# Design review: an antibody Fv against integration host factor subunit beta

The target is integration host factor subunit beta from Bacteroidaceae.

Target sequence: MTKQELINTIAERAEINKIDVEHAINTAFDVAKETIANGDSIFIRGFGTLSPKRRQAKVARNITAGTSVVVPETIVPHFKPCKAFKGQVNEIQVIDD

Starting Fv, with heavy chain (HC) and light chain (LC) each numbered sequentially: VH: QVQLVQSGAEVRKPGASVKVSCKASGDGFGDSRISWVRQAPGQGLEWMGSIVVMFDNEAYAQKFQGRVTITADESTSTAYMELSSLRSEDTAIYYCAREALSQGGLDSWGKGTLVTVSS VL: DIQMTQSPSTLSASIGDRVTITCRASEGVFTNVAWYQQKPGKAPKLLIYKASNLQSGAPSRFSGSGSGTDFTLTISSLQPDDFATYYCQQDFGEYATFGGGTKLEIK

Structure prediction before any mutation:
Amino acid sequence: MTKQELINTIAERAEINKIDVEHAINTAFDVAKETIANGDSIFIRGFGTLSPKRRQAKVARNITAGTSVVVPETIVPHFKPCKAFKGQVNEIQVIDD
Amino acid sequence: QVQLVQSGAEVRKPGASVKVSCKASGDGFGDSRISWVRQAPGQGLEWMGSIVVMFDNEAYAQKFQGRVTITADESTSTAYMELSSLRSEDTAIYYCAREALSQGGLDSWGKGTLVTVSS
Amino acid sequence: DIQMTQSPSTLSASIGDRVTITCRASEGVFTNVAWYQQKPGKAPKLLIYKASNLQSGAPSRFSGSGSGTDFTLTISSLQPDDFATYYCQQDFGEYATFGGGTKLEIK
């Protein structure tokens, strides 16, 4: 499903003008990115948490100088689903041999 | 304002388990992270883990991973902490504390539960 | 786990003094630091959240500052009620860590 297909589905299901839905959805993702980039989280009941997450710092070698340098930690965006949502997905039957 | 009422003091032998309860009164339990923090006699504060109540998502300090289980029951506004394989070093006051997800910071604390581990 | 190095461990001061307590995080935590006051036999009390926001009901002589790795708690004019132990805490993401504490004693 593309973003446009999602917007179409929301507009039909909620009976809201497609242009207004598109604006709201684009703004929601912009606000989410700004929030996470600022070190804050978004908590959505029945869904989960959008948050910044630390990736560990590590030591790397400067081959040209023969010295060690610290590669700093990185912060990445992360999604942690709530247990109810994980349970819902886990109920999907997988047909295996 | 949220108030937290903890279960009473416990005495256990080494190798046993203990389960401490923390009942919230007032509004906002579902919008809370409940943390468990212990303090051994004469020592500082030690964060053990937490649960985000609305998501039933727990996190544990590495030191306690595998020995601690934190749960919450939104219908009774009660959180629980269970610590297994007790040692004498686990003798401490165990606090529950609440953080509003909208703000951060542990803004409400229980009075603590003394857990004594002795032979 | 992110380590919080709190200093000094003990501080002696007189009523009216300006007091500064510091914490350093082993890794950047943005402004996700809180400060607590604890008196003997009592649960801790929140003073500062998100590095610099004064908790409702905390005295205005308390202030916090810092971001990234270096954080300070300041008491502008020490009062008798302020002799206690102070803890910093990082709460970035889903994990938290307390500093070792600073015991503030009367000189």

All structures and outcomes here are computed predictions, not measurements, and real binding may differ.

## Round 1: LC positions 30 and 33

With glycine in place of LC Phe30 and leucine in place of LC Val33, the variant comes out far behind the starting design in the prediction. LC Phe30 rests against target Asn38, Gly39 and Ile75, whereas LC Val33 has no consistent contact with the target. The variant cannot be placed with confidence, so its contacts are unknown. Removing an aromatic ring and loosening the loop is a plausible cause, although the two substitutions are not tested separately. Neither is kept.

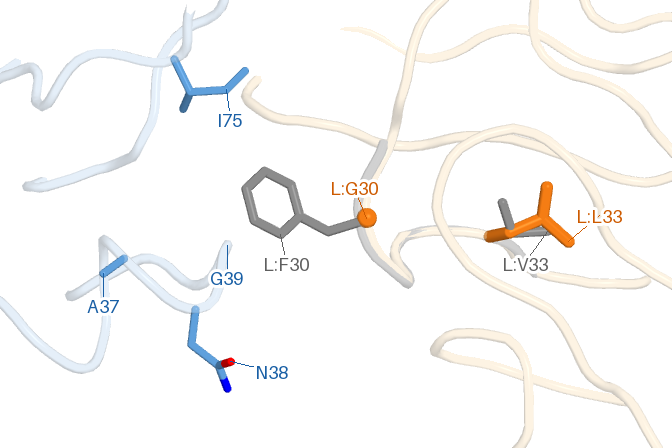
Glycine in place of LC Phe30 and leucine in place of LC Val33, overlaid on the earlier pose near target Ala37, Asn38, Gly39 and Ile75, with old side chains gray, new ones orange and target residues blue. The close-ups each come from a single predicted structure, whose polar contacts are dashed; the text follows the consensus of the predictions, so the two can differ.

## Round 2: HC position 56 and LC position 94

Glutamate in place of HC Asp56, together with arginine in place of LC Glu94, is predicted to destabilize the complex severely. In the starting design, HC Asp56 lies against target Lys83 and hydrogen bonds to it through its own backbone, while LC Glu94 forms a salt bridge with target Lys80. No reliable binding mode emerges for the variant. The HC substitution only lengthens an acid, but the LC substitution reverses a charge beside a lysine, making repulsion a reasonable but unproven explanation. The starting design remains the running best.

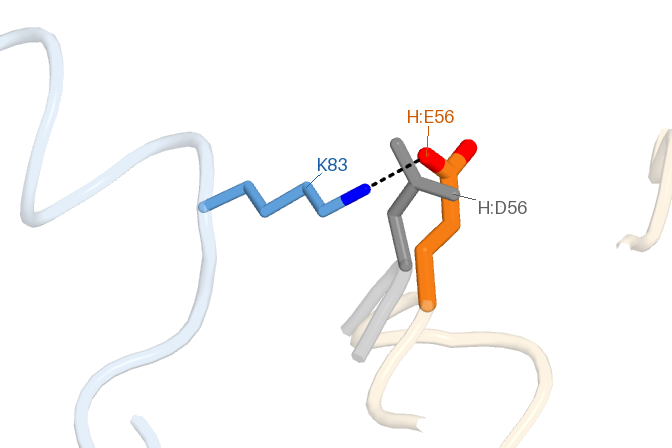
Glutamate in place of HC Asp56, shown with target Lys83.

## Round 3: HC positions 57 and 101

A variant with tyrosine in place of HC Asn57 and isoleucine in place of HC Leu101 underperforms in silico. HC Asn57 sits against target Lys80 and hydrogen bonds to the backbone of target Pro81, and HC Leu101 touches target Phe43. The variant's placement is too uncertain to read contacts from. A bulky tyrosine may be unable to reproduce the short amide's hydrogen bond, though the changed branching at HC 101 could also contribute. Both are dropped.

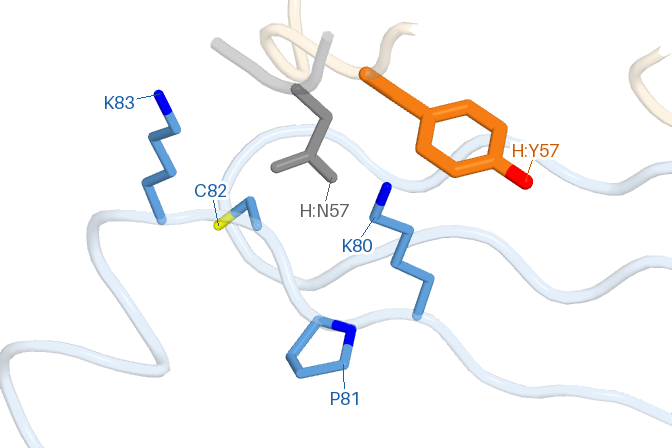
Tyrosine in place of HC Asn57, shown with target Lys80, Pro81, Cys82 and Lys83.

## Round 4: HC position 101 and LC position 28

Isoleucine in place of HC Leu101, now paired with asparagine in place of LC Gly28, comes out about level with the running best in the prediction. Isoleucine meets target Phe43 as leucine does. LC Asn28 retains the hydrogen bond to target Arg54, which uses the binder's backbone and so need not depend on a particular side chain. The apparent tolerance of isoleucine points toward tyrosine as the likelier problem in round 3. The running best is unchanged.

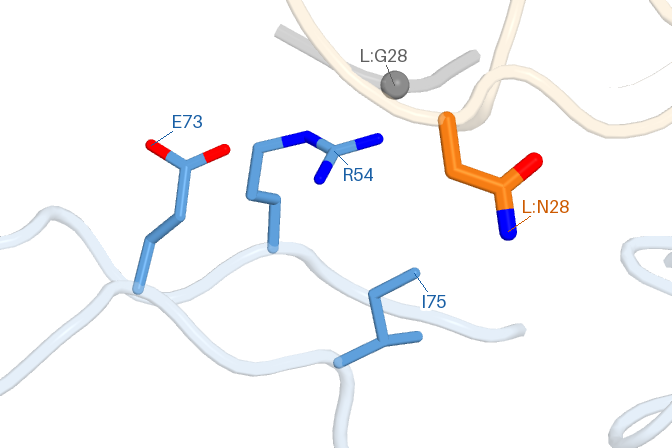
Asparagine in place of LC Gly28, shown with target Arg54, Glu73 and Ile75.

## Round 5: HC positions 30 and 101

With serine in place of HC Gly30 and valine in place of HC Leu101, the design is inferior by the score. Beforehand, HC Gly30 only grazes target Arg45, and HC Leu101 leans on target Phe43. Afterward there is no trustworthy pose to inspect. Valine offers less hydrophobic reach, and serine restricts backbone shapes open to glycine, so either could be responsible. Neither is carried forward.

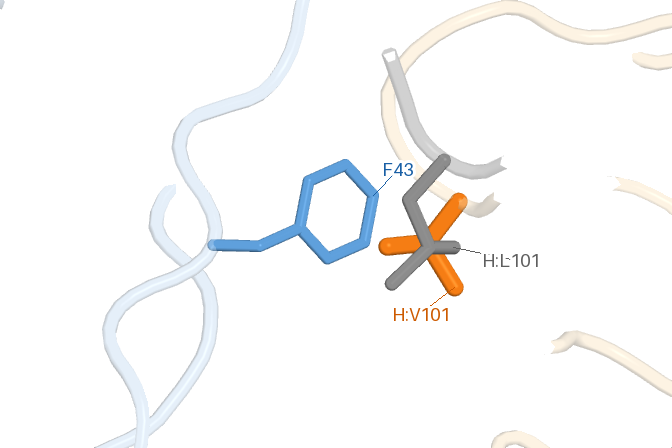
Valine in place of HC Leu101, shown with target Phe43.

## Round 6: LC positions 29 and 30

Serine in place of LC Val29 and asparagine in place of LC Phe30 leave the variant behind in the prediction. LC Val29 has only marginal contact with target Arg54, while LC Phe30 covers target Asn38, Gly39 and Ile75. The prediction does not settle on an arrangement for the variant. As in round 1, losing the ring may leave that patch uncovered, although a polar residue at LC 29 could also disturb the loop's own packing. The starting design stays the running best.

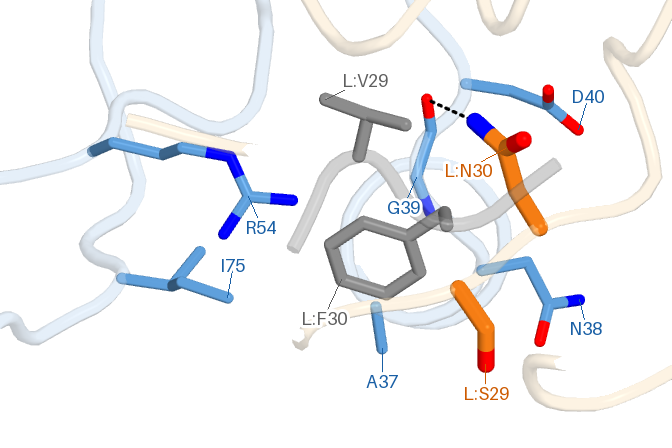
Asparagine in place of LC Phe30 and serine in place of LC Val29, shown with target Ala37 through Asp40, Arg54 and Ile75.

## Round 7: HC position 55 and LC position 33

Glycine in place of HC Phe55, together with leucine in place of LC Val33, is predicted to stabilize the complex greatly. HC Phe55 contacts target Phe43, Ile44, Arg45, Gly48 and Cys82. Glycine gives up that packing but keeps the hydrogen bond between its backbone and that of target Lys83. Other residues now engage: HC Val52 and HC Met54 settle against target Phe43, and the backbone of HC Gly30 hydrogen bonds to target Arg45.

One interpretation is that the large ring, despite its contacts, holds neighboring residues away from the target. LC Leu33, like the valine before it, makes no lasting target contact, but an indirect contribution cannot be excluded. Both substitutions enter the new running best.

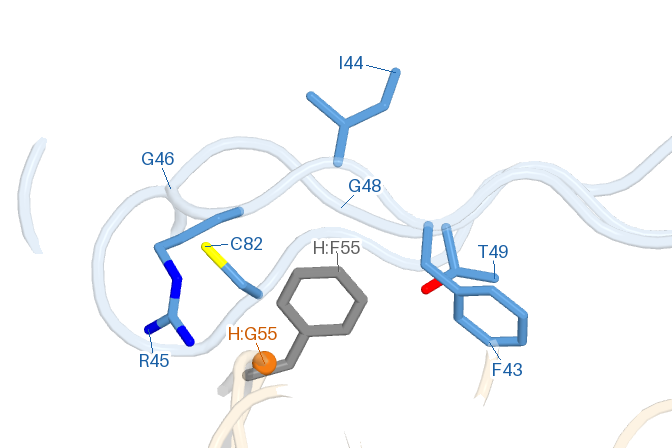
Glycine in place of HC Phe55, shown with target Phe43, Ile44, Arg45, Gly46, Gly48, Thr49 and Cys82.

## Round 8: HC position 57 and LC position 92

With leucine in place of HC Asn57 and tyrosine in place of LC Phe92, the variant is far inferior to the running best by the score. HC Leu57 touches target Lys80 and Cys82 but cannot supply asparagine's hydrogen bond to the backbone of target Pro81. LC Tyr92 stays against target Pro52 and Arg54, while exchanging target Ile75 for Gly39. A salt bridge that the running best makes between HC Asp56 and target Lys83 also disappears. The cost may come from lost polar bonding, a hydroxyl shifting the ring off a hydrophobic partner, or both. The pair is discarded.

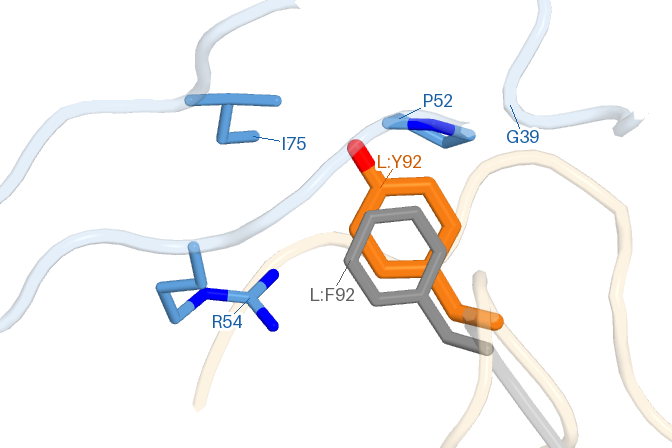
Tyrosine in place of LC Phe92, shown with target Gly39, Pro52, Arg54 and Ile75.

## Round 9: HC position 54 and LC position 96

The design with glutamate in place of HC Met54 and glycine in place of LC Ala96 underperforms by a wide margin in silico. Methionine spans target Phe43 and Arg45. Glutamate keeps the arginine contact and adds a hydrogen bond to the backbone of target Gly46, but leaves the phenylalanine. HC Val52 also loses target Phe43, and HC Asn57 loses its bond to target Pro81. This suggests that hydrophobic cover here is worth more than the new polar contact. LC 96 has no stable target contact in either form, though glycine could loosen its loop. Neither substitution is retained.

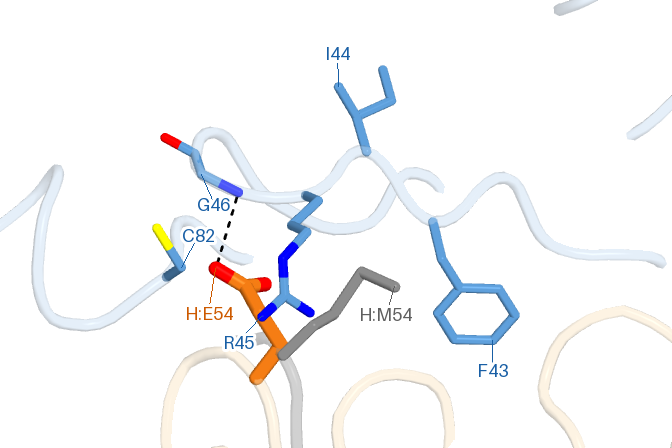
Glutamate in place of HC Met54, shown with target Phe43 through Gly46 and Cys82.

## Round 10: HC position 33 and LC position 27

Tyrosine in place of both HC Arg33 and LC Glu27 is predicted to destabilize the complex sharply. LC Glu27 forms a salt bridge with target Arg54, though it also lies near the like charge of target Glu73. Tyrosine touches both and reaches target Ile75, and LC Ile2 gains contact with target Arg54. However, that arginine loses both the salt bridge and its hydrogen bond to the LC Gly28 backbone. HC 33 goes from brushing target Phe43 to having no consistent contact. Added packing and relief of repulsion seem not to repay the polar losses, although the HC substitution may share the blame. The running best stands.

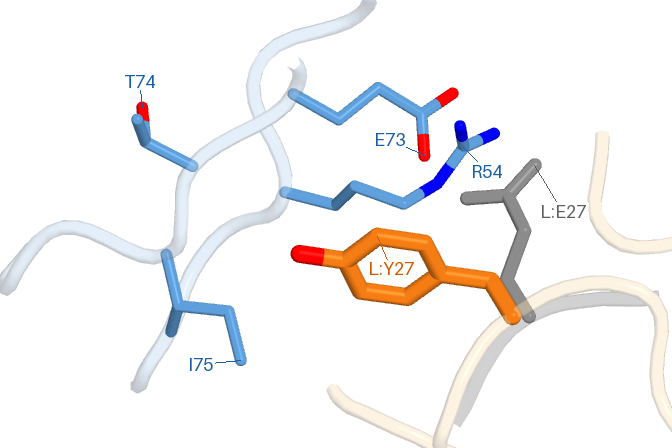
Tyrosine in place of LC Glu27, shown with target Arg54, Glu73, Thr74 and Ile75.

## Round 11: HC position 101 and LC position 30

Valine in place of HC Leu101 and threonine in place of LC Phe30 put the variant far behind in the prediction. Valine still reaches target Phe43. Threonine, however, only skims target Asn38 and Gly39 and loses target Ile75, all of which the phenylalanine covers. This supports the inference that LC 30 needs a broad side chain, with the caveat that valine also appears in the setback of round 5. Both are set aside.

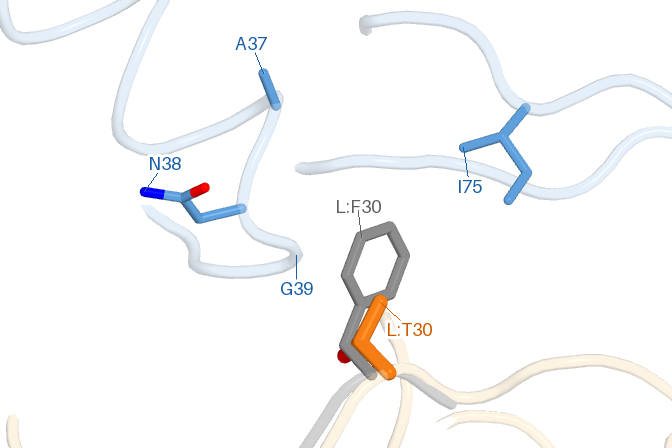
Threonine in place of LC Phe30, shown with target Ala37, Asn38, Gly39 and Ile75.

## Round 12: HC positions 55 and 103

With asparagine in place of HC Gly55 and arginine in place of HC Gln103, the design outperforms the running best in silico. HC Asn55 preserves the backbone pairing with target Lys83, fits against target Gly48 and Cys82, and hydrogen bonds to the backbone of target Ile44, Gly46 and Gly48. HC Asn57 gains a hydrogen bond to target Thr49. In exchange, HC Gly30 loses its bond to target Arg45, and HC Asp56 its salt bridge with target Lys83.

Glycine-rich stretches leave backbone groups accessible, so a compact amide plausibly suits this site better than a large ring or no side chain. Neither residue at HC 103 holds a target contact, but that substitution's effect is not isolated. Both are carried into the new running best.

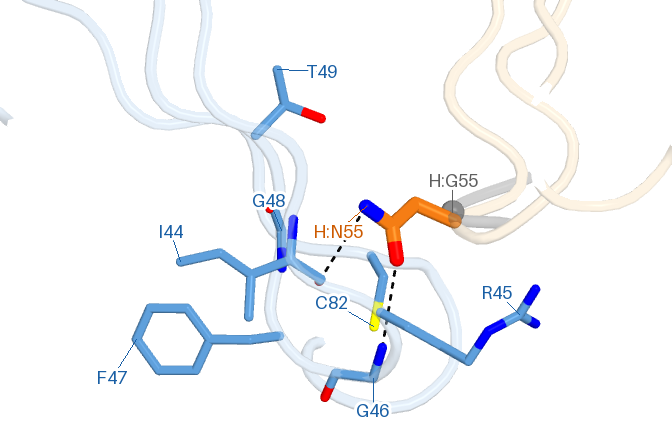
Asparagine in place of HC Gly55, shown with target Ile44 through Thr49 and Cys82.

## Round 13: HC position 58 and LC position 28

Aspartate in place of HC Glu58 and serine in place of LC Gly28 yield a design roughly equal to the running best by the score. Both positions keep the hydrogen bonds made by their backbones, HC 58 to target Lys80 and LC 28 to target Arg54, which may explain the tolerance. HC Asn55 adds a hydrogen bond to target Thr49 without evident net benefit. The substitutions are not adopted.

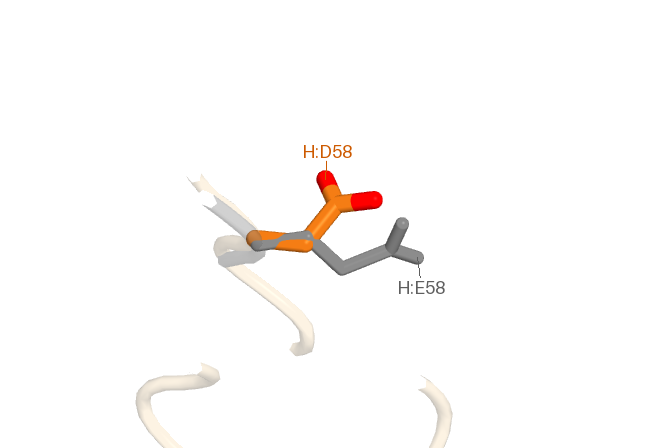
Aspartate in place of HC Glu58, with no target residue near enough to be drawn.

## Round 14: HC positions 58 and 101

Tyrosine in place of HC Glu58, combined with valine in place of HC Leu101, is predicted to destabilize the complex. The local contacts do not explain this, since HC 58 keeps its backbone bond to target Lys80 and HC 101 still meets target Phe43. Elsewhere, HC Asn55 trades its bonds to the backbone of target Ile44 and Gly46 for one to target Thr49, and HC Asp56 no longer rests on target Lys83. Either substitution may be shifting how this loop sits. The round 12 design remains the running best.

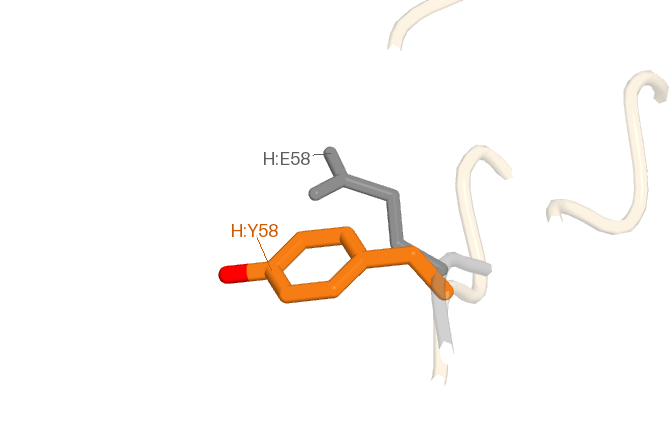
Tyrosine in place of HC Glu58, with no target residue close enough to appear.

## Round 15: HC positions 54 and 55

With phenylalanine in place of HC Met54 and aspartate in place of HC Asn55, the variant comes out behind in the prediction. HC Phe54 keeps target Phe43 and Arg45 and adds target Ile44, and HC Asp31 gains a salt bridge with target Arg45. HC Asp55 retains contact with target Cys82 and the backbone pairing with target Lys83. It bonds to target Thr49, which HC Asn57 releases, but loses the bonds to the backbone of target Ile44, Gly46 and Gly48. Charged aspartate cannot donate hydrogen bonds to backbone carbonyls as asparagine can, which may explain the result, though added bulk at HC 54 could also matter. Neither is kept.

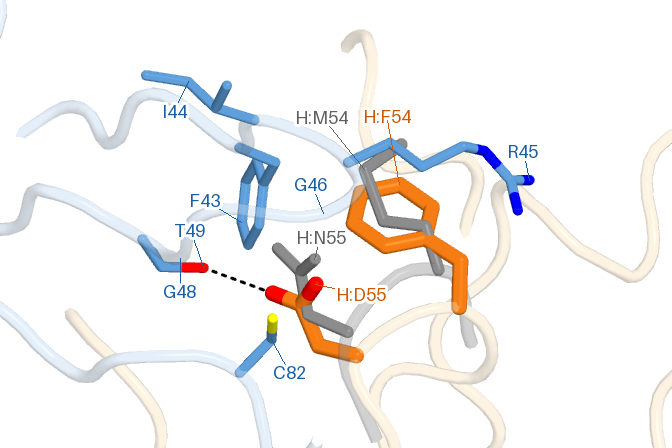
Aspartate in place of HC Asn55 and phenylalanine in place of HC Met54, shown with target Phe43 through Gly46, Gly48, Thr49 and Cys82.

## The overall best design

The round 12 design is the best overall. It comes out far ahead of the start in the prediction and has a confidently modelled interface. It carries asparagine in place of HC Phe55, arginine in place of HC Gln103 and leucine in place of LC Val33.

Final sequence: VH: QVQLVQSGAEVRKPGASVKVSCKASGDGFGDSRISWVRQAPGQGLEWMGSIVVMNDNEAYAQKFQGRVTITADESTSTAYMELSSLRSEDTAIYYCAREALSRGGLDSWGKGTLVTVSS VL: DIQMTQSPSTLSASIGDRVTITCRASEGVFTNLAWYQQKPGKAPKLLIYKASNLQSGAPSRFSGSGSGTDFTLTISSLQPDDFATYYCQQDFGEYATFGGGTKLEIK

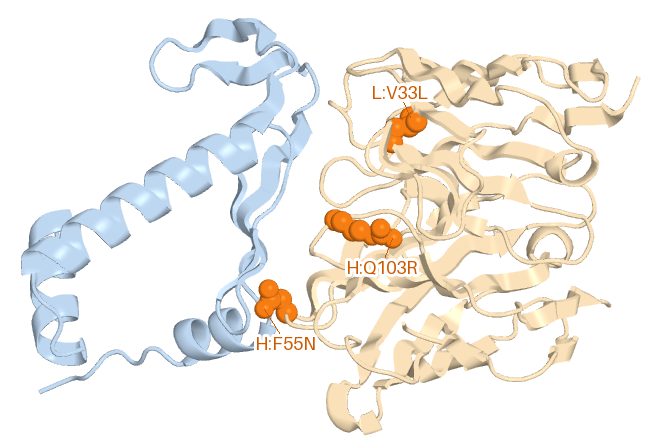
The whole final complex, with the target pale blue, the binder pale orange and side chains that differ from the start as orange spheres.

## What the predictions favor against this target

Because every round pairs two substitutions, preferences at single positions are inferences. On the HC, the predictions favor a compact, neutral hydrogen-bond donor at position 55, where asparagine engages the backbone of target Ile44, Gly46 and Gly48. HC Asn57 plays a similar role at target Thr49 and Pro81. Target Phe43 appears to want hydrophobic neighbors, supplied by HC Val52, Met54 and Leu101.

On the LC, the predictions favor phenylalanines at positions 30 and 92, which share target Ile75 and extend over target Asn38, Gly39, Pro52 and Arg54. Complementary charges complete the modelled interface: LC Glu27 with target Arg54, LC Glu94 with target Lys80, and the untested pairs of LC Lys50 with target Asp40 and HC Glu74 with target Arg45.

There appears to be room for asparagine or serine at LC 28, aspartate at HC 58 and isoleucine at HC 101. The predictions disfavor designs that shrink LC Phe30, replace the LC acids facing target Arg54 and Lys80, put an acid at HC 54, shorten HC 101 to valine, or give up the amides at HC 55 and 57. Above all, they favor matching the target's accessible backbone with small polar groups over filling that site with bulk.